Substitutions in a minibinder against L-dopachrome isomerase

Target, L-dopachrome isomerase: MPFINSKISTSLTEAQETEIKTRLGQAIQTIPGKSESWLMVGFEPDYKLYFRGSNAEPIAMVEVSVYGSENPSAFSKLTGQICDIFKDVLGIAPDHVYVKYQAVSNWGWNGDNF

Starting binder, 75 residues: HHHKTLEEFREEFRQIFQSMYDLFQEFIAALRNAYRKGKGPKEYIELIKDFIKQLFRILQFLFELEQEFFEYLSN

Structure prediction before any mutation:
Amino acid sequence: MPFINSKISTSLTEAQETEIKTRLGQAIQTIPGKSESWLMVGFEPDYKLYFRGSNAEPIAMVEVSVYGSENPSAFSKLTGQICDIFKDVLGIAPDHVYVKYQAVSNWGWNGDNF
Amino acid sequence: HHHKTLEEFREEFRQIFQSMYDLFQEFIAALRNAYRKGKGPKEYIELIKDFIKQLFRILQFLFELEQEFFEYLSN
């Protein structure tokens, strides 16, 4: 059960949003046992972000939550893919993208917990 | 770019087996939810198909790591 939320300093067109959603759905499979079938993707565009005291360049903070256990090796690979997606689709430089990960032991869906 | 140490291999094996455990927990919980919500056979079949698909992907990750580890032992 994964959730990827992206806080982005720029606006998003519908085409950009759809392309990122599609590529994130492909990328989540890098984490063994996760798939787009259970993936929720969120976007917060036009988000007021400063990095190193500046907002002169585009910035993204990407938050990845997964049910279950940490997987630092898979997380590292996914970070690279997320950075490539944001560079390719939005022109955001990888050094202006943070990706943080949280493994969560309590996850609810459809009125129950996993 | 960096070459894995023995400890890094051990940790990656542990993470893959932990991923199997997590997948089983997700599958059992999804089956329980389908039962409690009175779902029909179609929903059960889709849950089973998804589980089998993800299990095979985990086994592919495991096989790949095993091959990498045997290369490490050979050098």

All structures and outcomes below came from a model that predicts structure, and none was tested by experiment.

Mutant 1. E64D shortened an acidic side chain in the binder's second helix, where E64 had no steady contact with the target. Binding was predicted to be about the same as for the starting design, which remained the reference, the best design so far and the parent of each new mutant. D64 also stayed clear of the target. With the charge preserved and neither residue engaged, there was probably little to gain or lose.

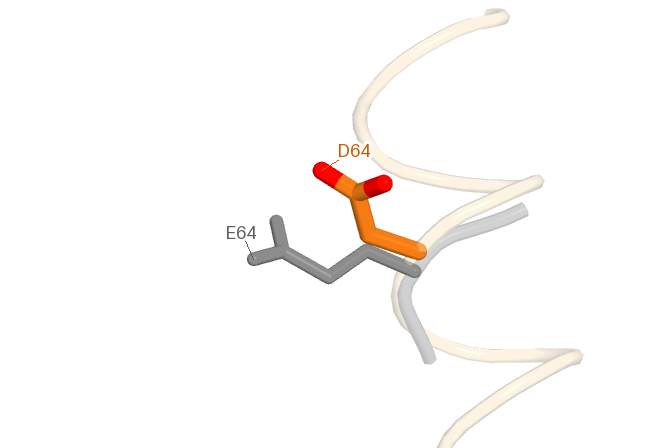
Close-up of E64D, with the old side chain in gray and the new one in orange; target residues, blue in these views, are too distant to appear here. The close-ups each come from a single predicted structure, whose polar contacts are dashed; the discussion ignores those that don't recur across predictions.

Mutant 2. F61Y added a hydroxyl to a ring in the second helix that rested against the target's T30 and P32. This left predicted binding essentially unchanged, and F61 was retained. Y61 kept the same packing and formed a hydrogen bond to the backbone of target Q29. A hydroxyl gives up water to make such a bond, which may be why the extra contact brought no clear benefit.

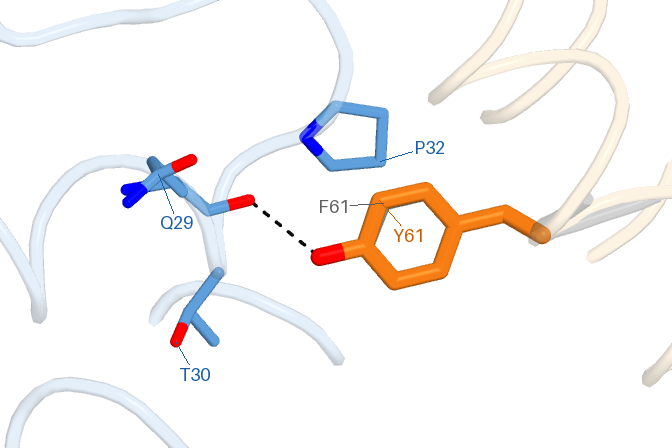
F61Y beside the target's Q29, T30 and P32.

Mutant 3. A29I put a larger, branched side chain in the first helix, where alanine touched the target's F114. The mutant was predicted to bind worse and was set aside. I29 still touched F114 but found no new partner, while the binder's E26 lost its hydrogen bond to the backbone of target M1. The added bulk may have nudged the helix away from a surface that alanine already fitted.

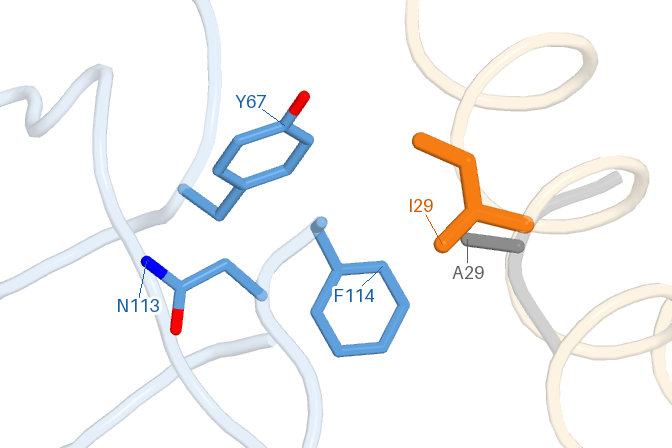
A29I with target residues Y67, N113 and F114.

Mutant 4. D22F/F24I changed two positions in the first helix. D22 lay against the target's G68 and hydrogen-bonded to S69, including its backbone, whereas F24 had no steady target contact. The pair was predicted to improve binding and became the reference. F22 gave up those hydrogen bonds and spread across target Y67, G68 and S69, while I24 remained out of contact. The binder's Q18 no longer packed against S69, and its E26 lost the bond to the M1 backbone. Covering the edge of the target with an aromatic ring could have helped, but so could an indirect effect of I24 on the binder's fold, and neither substitution was tried alone.

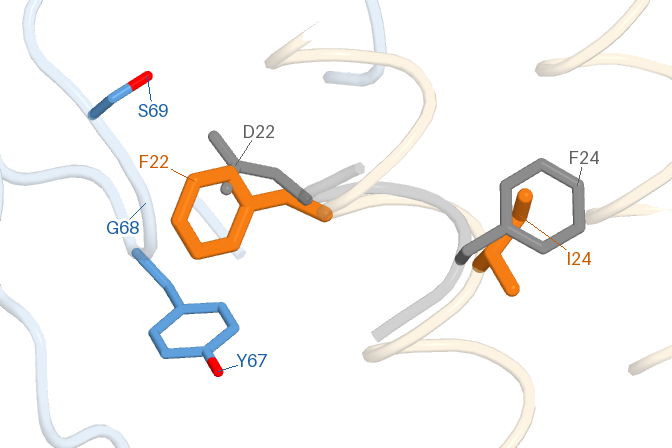
D22F/F24I, shown with Y67, G68 and S69 of the target.

Mutant 5. S19M/D50L replaced a polar residue in each helix with a hydrophobic one. In the reference, S19 sat against the target's P32 and hydrogen-bonded to its backbone, and D50 hydrogen-bonded to target S37 and W38. Together the substitutions were predicted to weaken binding severely, and they were dropped. The model could not place the binder with confidence, so no new contacts could be read. Neither new side chain can reproduce the old hydrogen bonds, and methionine may also have been too long for the space next to P32. The damage could not be assigned to either one.

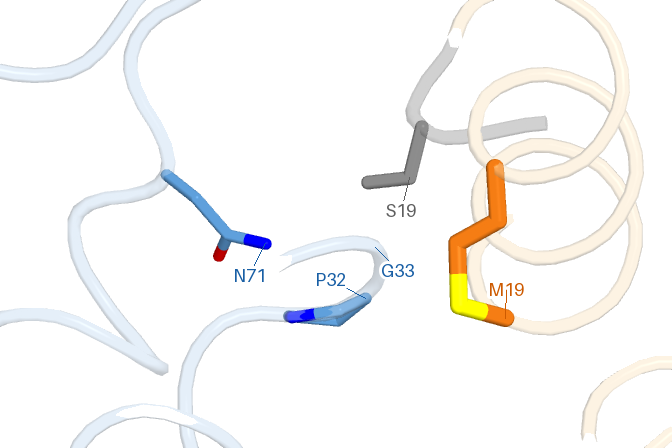
S19M near the target's P32, G33 and N71.

Mutant 6. A30L enlarged a first-helix residue that touched the target's W38. The mutant was predicted to bind about as well as the reference, which stayed in place. L30 reached target W109 and F114 as well as W38, an aromatic patch chemically suited to leucine. Across on the second helix, however, D50 lost its hydrogen bond to target S37, and Q54 came away from target S35. The gain on one helix may have been offset by the loss on the other.

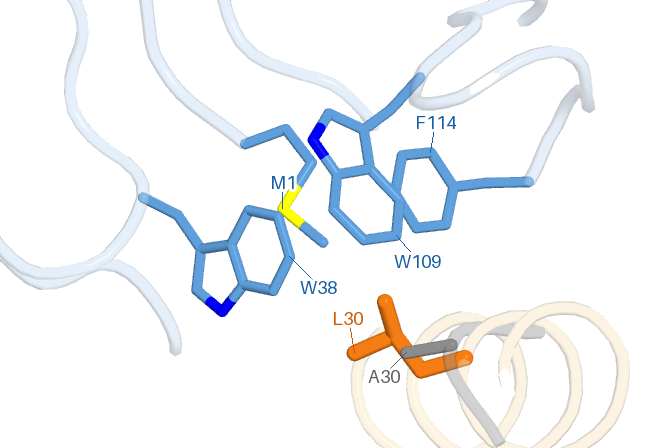
A30L among target residues M1, W38, W109 and F114.

Mutant 7. Q15N/F22D shortened the first-helix amide that lay against the target's N71 and restored aspartate where F22 covered target Y67, G68 and S69. No appreciable change in binding was predicted, and the reference was kept. N15 stayed against N71 and added a hydrogen bond to it. D22 recovered its contact with G68 and its bonds to S69, and the binder's Q18 and E26 regained the contacts they had lost in mutant 4. Position 22 therefore seemed able to work through either polar or aromatic contacts, although N15 could have masked a cost. This was another reason not to credit the earlier gain to F22 alone.

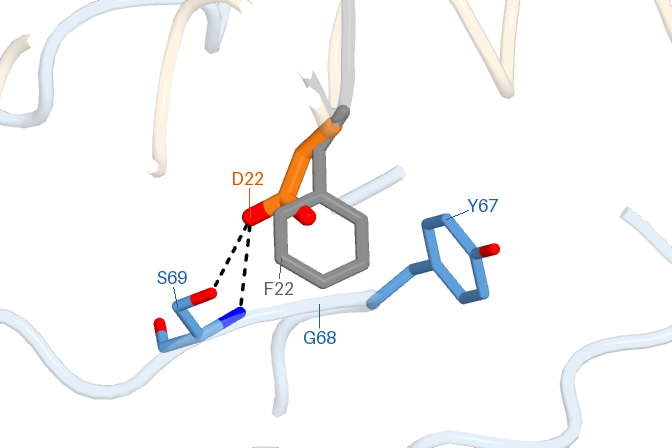
F22D next to the target's Y67, G68 and S69.

Mutant 8. L47I moved the branch point of a second-helix side chain that only grazed the target's W38. It was predicted to impair binding, so leucine stayed. I47 had no steady target contact, although the binder's Q54 gained one with target G33. Such small changes did not readily explain the result. Isoleucine branches close to the backbone and suits a helix less well than leucine, so the cost may have arisen within the binder.

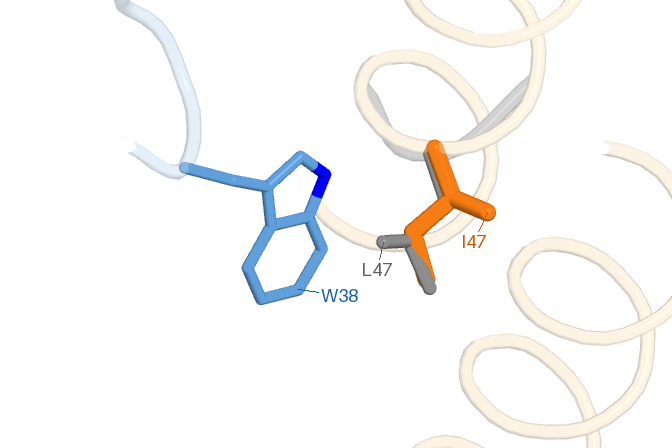
L47I and the target's W38.

Mutant 9. F61L swapped the ring lying on the target's T30 and P32 for an aliphatic side chain. Predicted binding hardly moved, and the substitution was not carried forward. L61 held on to P32 but did not reach T30. Elsewhere, the binder's L47 settled against target W38, while its E12 left target S73. An aromatic ring was apparently not essential at position 61 as long as P32 remained covered.

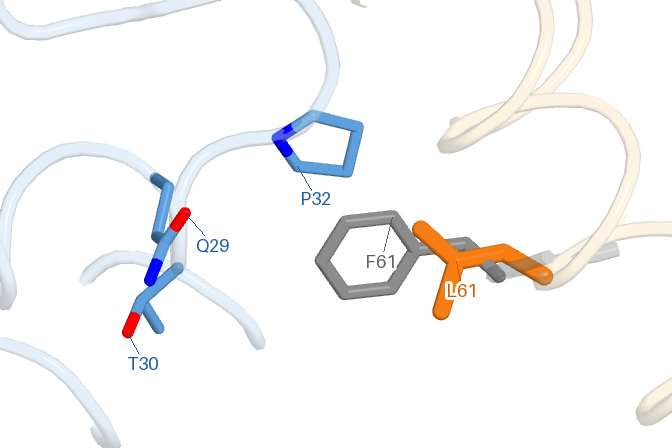
F61L with Q29, T30 and P32 of the target.

Mutant 10. F22E/R57Y altered both helices. F22 lay across the target's Y67, G68 and S69, and R57 ran alongside target Q29, hydrogen-bonding to its side chain and backbone. The combination was predicted to bind much like the reference and was not adopted. E22 behaved as aspartate had, touching G68 and bonding to S69. Y57 kept the packing and side-chain bond with Q29 but lacked the backbone bond. The binder's L47 gained contact with target W38, and its Q18 lost a hydrogen bond to S69. The results suggested that a positive charge at position 57 was dispensable, with the caveat that the two substitutions might have compensated for each other.

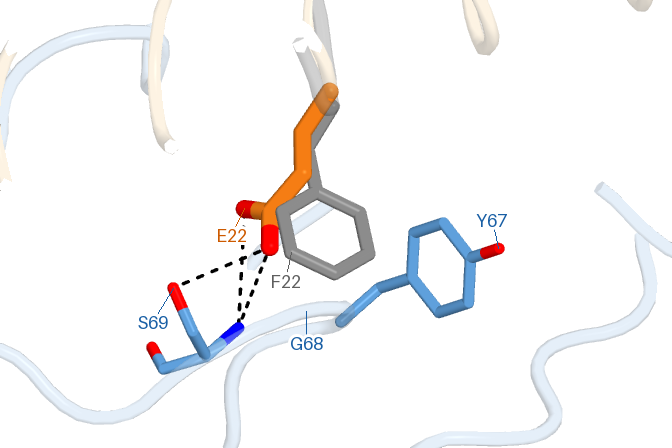
F22E alongside target residues Y67, G68 and S69.

Mutant 11. E26K/L47A reversed a charge in the first helix and trimmed a side chain in the second. E26 formed a salt bridge with the target's K34 and nestled against target M1 and Y67, while L47 just brushed target W38. Binding was predicted to be far worse, and the mutant was discarded. No reliable binding arrangement emerged. Lysine would face a like charge at K34 and possibly at the target's amino terminus on M1, making repulsion a plausible cause. L47A could also have contributed, since even isoleucine there had been unfavorable.

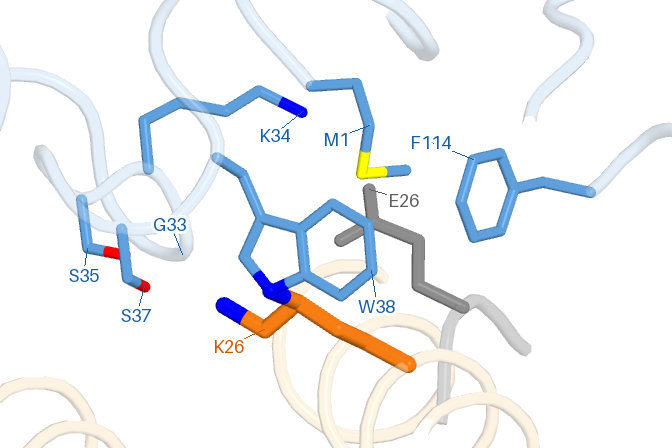
E26K in the region of the target's M1, K34, W38 and F114.

Mutant 12. R36E/R57L removed two arginines. R36, in the first helix, made a salt bridge with the target's D112, and R57 both touched and hydrogen-bonded to target Q29. This pair was predicted to impair binding greatly and was not kept. E36 placed a negative charge close to D112, turning an attraction into a likely repulsion. L57 still touched Q29, but its side chain could form no hydrogen bonds. Either change could account for the loss, and their effects were not separated.

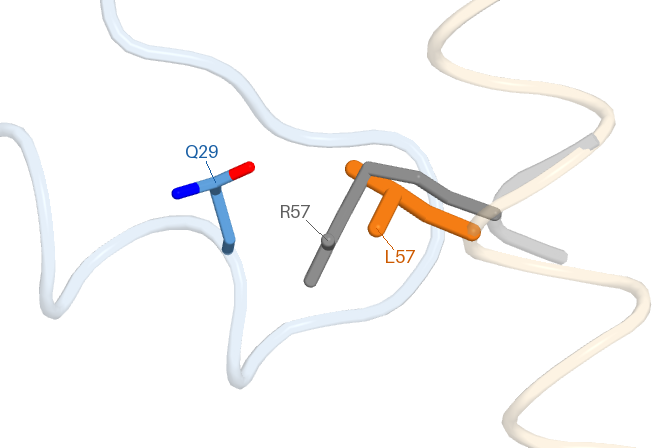
R57L beside Q29 of the target.

Mutant 13. R57N put a short, neutral amide in place of the long arginine that lay along the target's Q29 and bonded to its side chain and backbone. The substitution was predicted to strengthen binding, and this mutant became the reference. N57 hydrogen-bonded to the backbone of both Q29 and G33 of the target. Nearby, the binder's Q54 gained packing and a backbone hydrogen bond with G33. The binder's L47 now met target W38, though its A30 no longer did. Asparagine can both donate and accept hydrogen bonds, and its short reach probably let the second helix sit closer to this target loop.

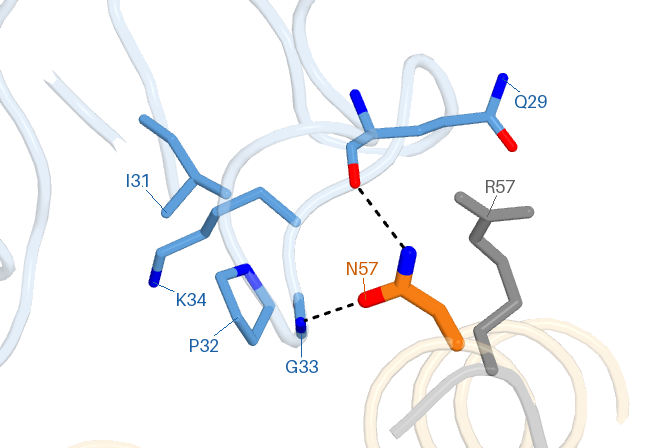
R57N with the target's Q29, I31, P32, G33 and K34.

Mutant 14. F61H introduced a smaller, polar ring where phenylalanine rested on the target's T30 and P32. The mutant was predicted to bind better and took over as the reference. H61 preserved that packing and added a hydrogen bond to the backbone of target Q29. The binder's D50 gained packing against target S37, while its Q54 lost the bond to the G33 backbone. Tyrosine had also bonded to Q29 without benefit, so the bond alone was an insufficient explanation. Histidine may have made it with a better fit, or benefited from N57, which was absent when tyrosine was tried.

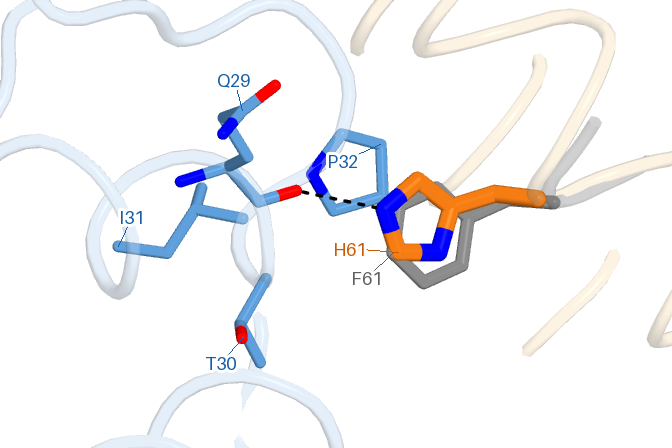
F61H against target residues Q29, T30, I31 and P32.

Mutant 15. H61W installed a larger, fused ring system where histidine touched the target's T30 and P32 and bonded to the backbone of target Q29. A steep weakening of binding was predicted, and H61 was retained. The binder's position on the target became too uncertain to assign contacts. Since phenylalanine, tyrosine, leucine and histidine had all been accommodated, tryptophan was probably too broad for this site, at least with N57 present.

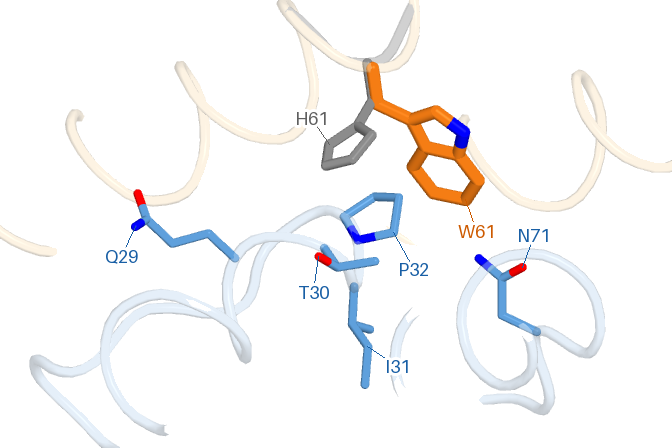
H61W laid onto the earlier design's pose, with the target's Q29, T30, I31, P32 and N71.

Mutant 16. N57Q added a methylene to the amide that hydrogen-bonded to the target backbone at Q29 and G33. It was predicted to bind far worse, leaving the reference unchanged. Q57 touched Q29 but made neither backbone bond. Along the same helix, D50 lost its packing against target S37, and K53 lost a hydrogen bond to that serine. The functional group was identical, so its placement was the likely problem. Length alone was not prohibitive, as arginine and tyrosine had fitted in earlier designs, but both of those had managed to hydrogen-bond to Q29.

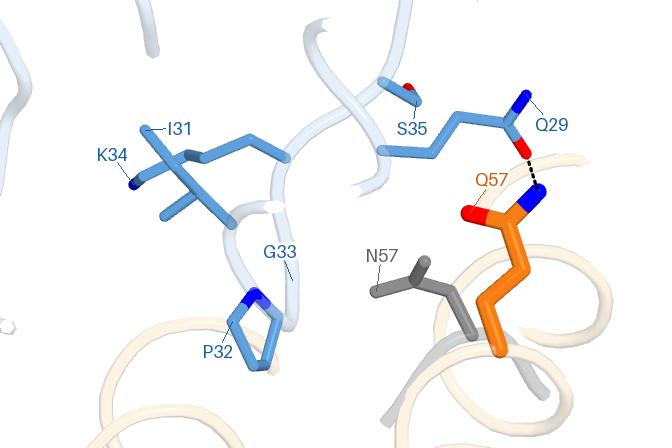
N57Q near the target's Q29, P32, G33 and S35.

Mutant 17. E26R reversed the charge of the residue that paired with the target's K34 and lay against target M1 and Y67. The substitution was predicted to impair binding sharply and was rejected. R26 touched target M1, W38 and F114 and bonded to the backbone of G33, but the salt bridge was gone. The binder's D50 and H61 gained hydrogen bonds to target W38 and the T30 backbone, respectively. Its F22, L47 and D50 lost packing against target S69, W38 and S37, in that order. With no accompanying substitution, this result supported the reading of mutant 11: the site appeared to need a negative charge, and new contacts did not make up for its reversal.

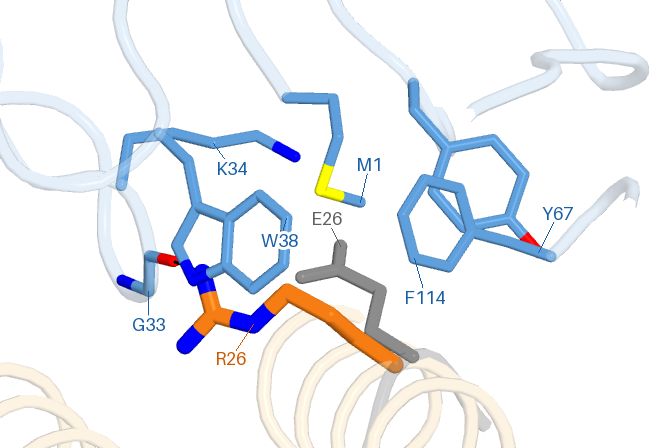
E26R among the target's M1, G33, K34, W38, Y67 and F114.

The best design overall was mutant 14, carrying D22F/F24I/R57N/F61H. It was predicted to bind far better than the starting design, with a confidently modelled interface.

Final binder: HHHKTLEEFREEFRQIFQSMYFLIQEFIAALRNAYRKGKGPKEYIELIKDFIKQLFNILQHLFELEQEFFEYLSN

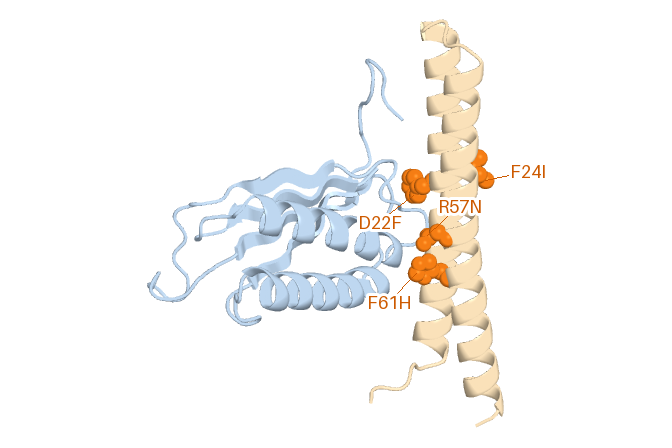
The final complex, with the target in pale blue, the binder in pale orange and the side chains that differ from the start as orange spheres.

Against this target, the predictions favored a first helix with complementary charges and a second helix fitted closely to the target's stretch from Q29 to W38. On the first helix, the clearest preference was for acidic E26 opposite target K34, with basic residues to be avoided there. Keeping R36 opposite target D112 was also favored, though it was changed only as part of a pair. Position 29 did better as alanine than as isoleucine next to target F114, whereas position 30 tolerated leucine and position 22 accepted an aromatic or acidic side chain near target S69. Binder N33 bonded to target N110 and D112 but was never varied.

On the second helix, the predictions favored asparagine at 57, placed to bond to the target backbone at Q29 and G33, and histidine at 61, covering T30 and P32 while also reaching the Q29 backbone. Glutamine at 57 and tryptophan at 61 were strongly disfavored, and leucine was preferred to isoleucine at 47, near target W38. Binder S19 and D50, which hydrogen-bonded to target P32 and S37, were best left polar, as far as their joint replacement could show. Throughout, the predictions rewarded matched charge and well-placed polar groups more consistently than added hydrophobic bulk.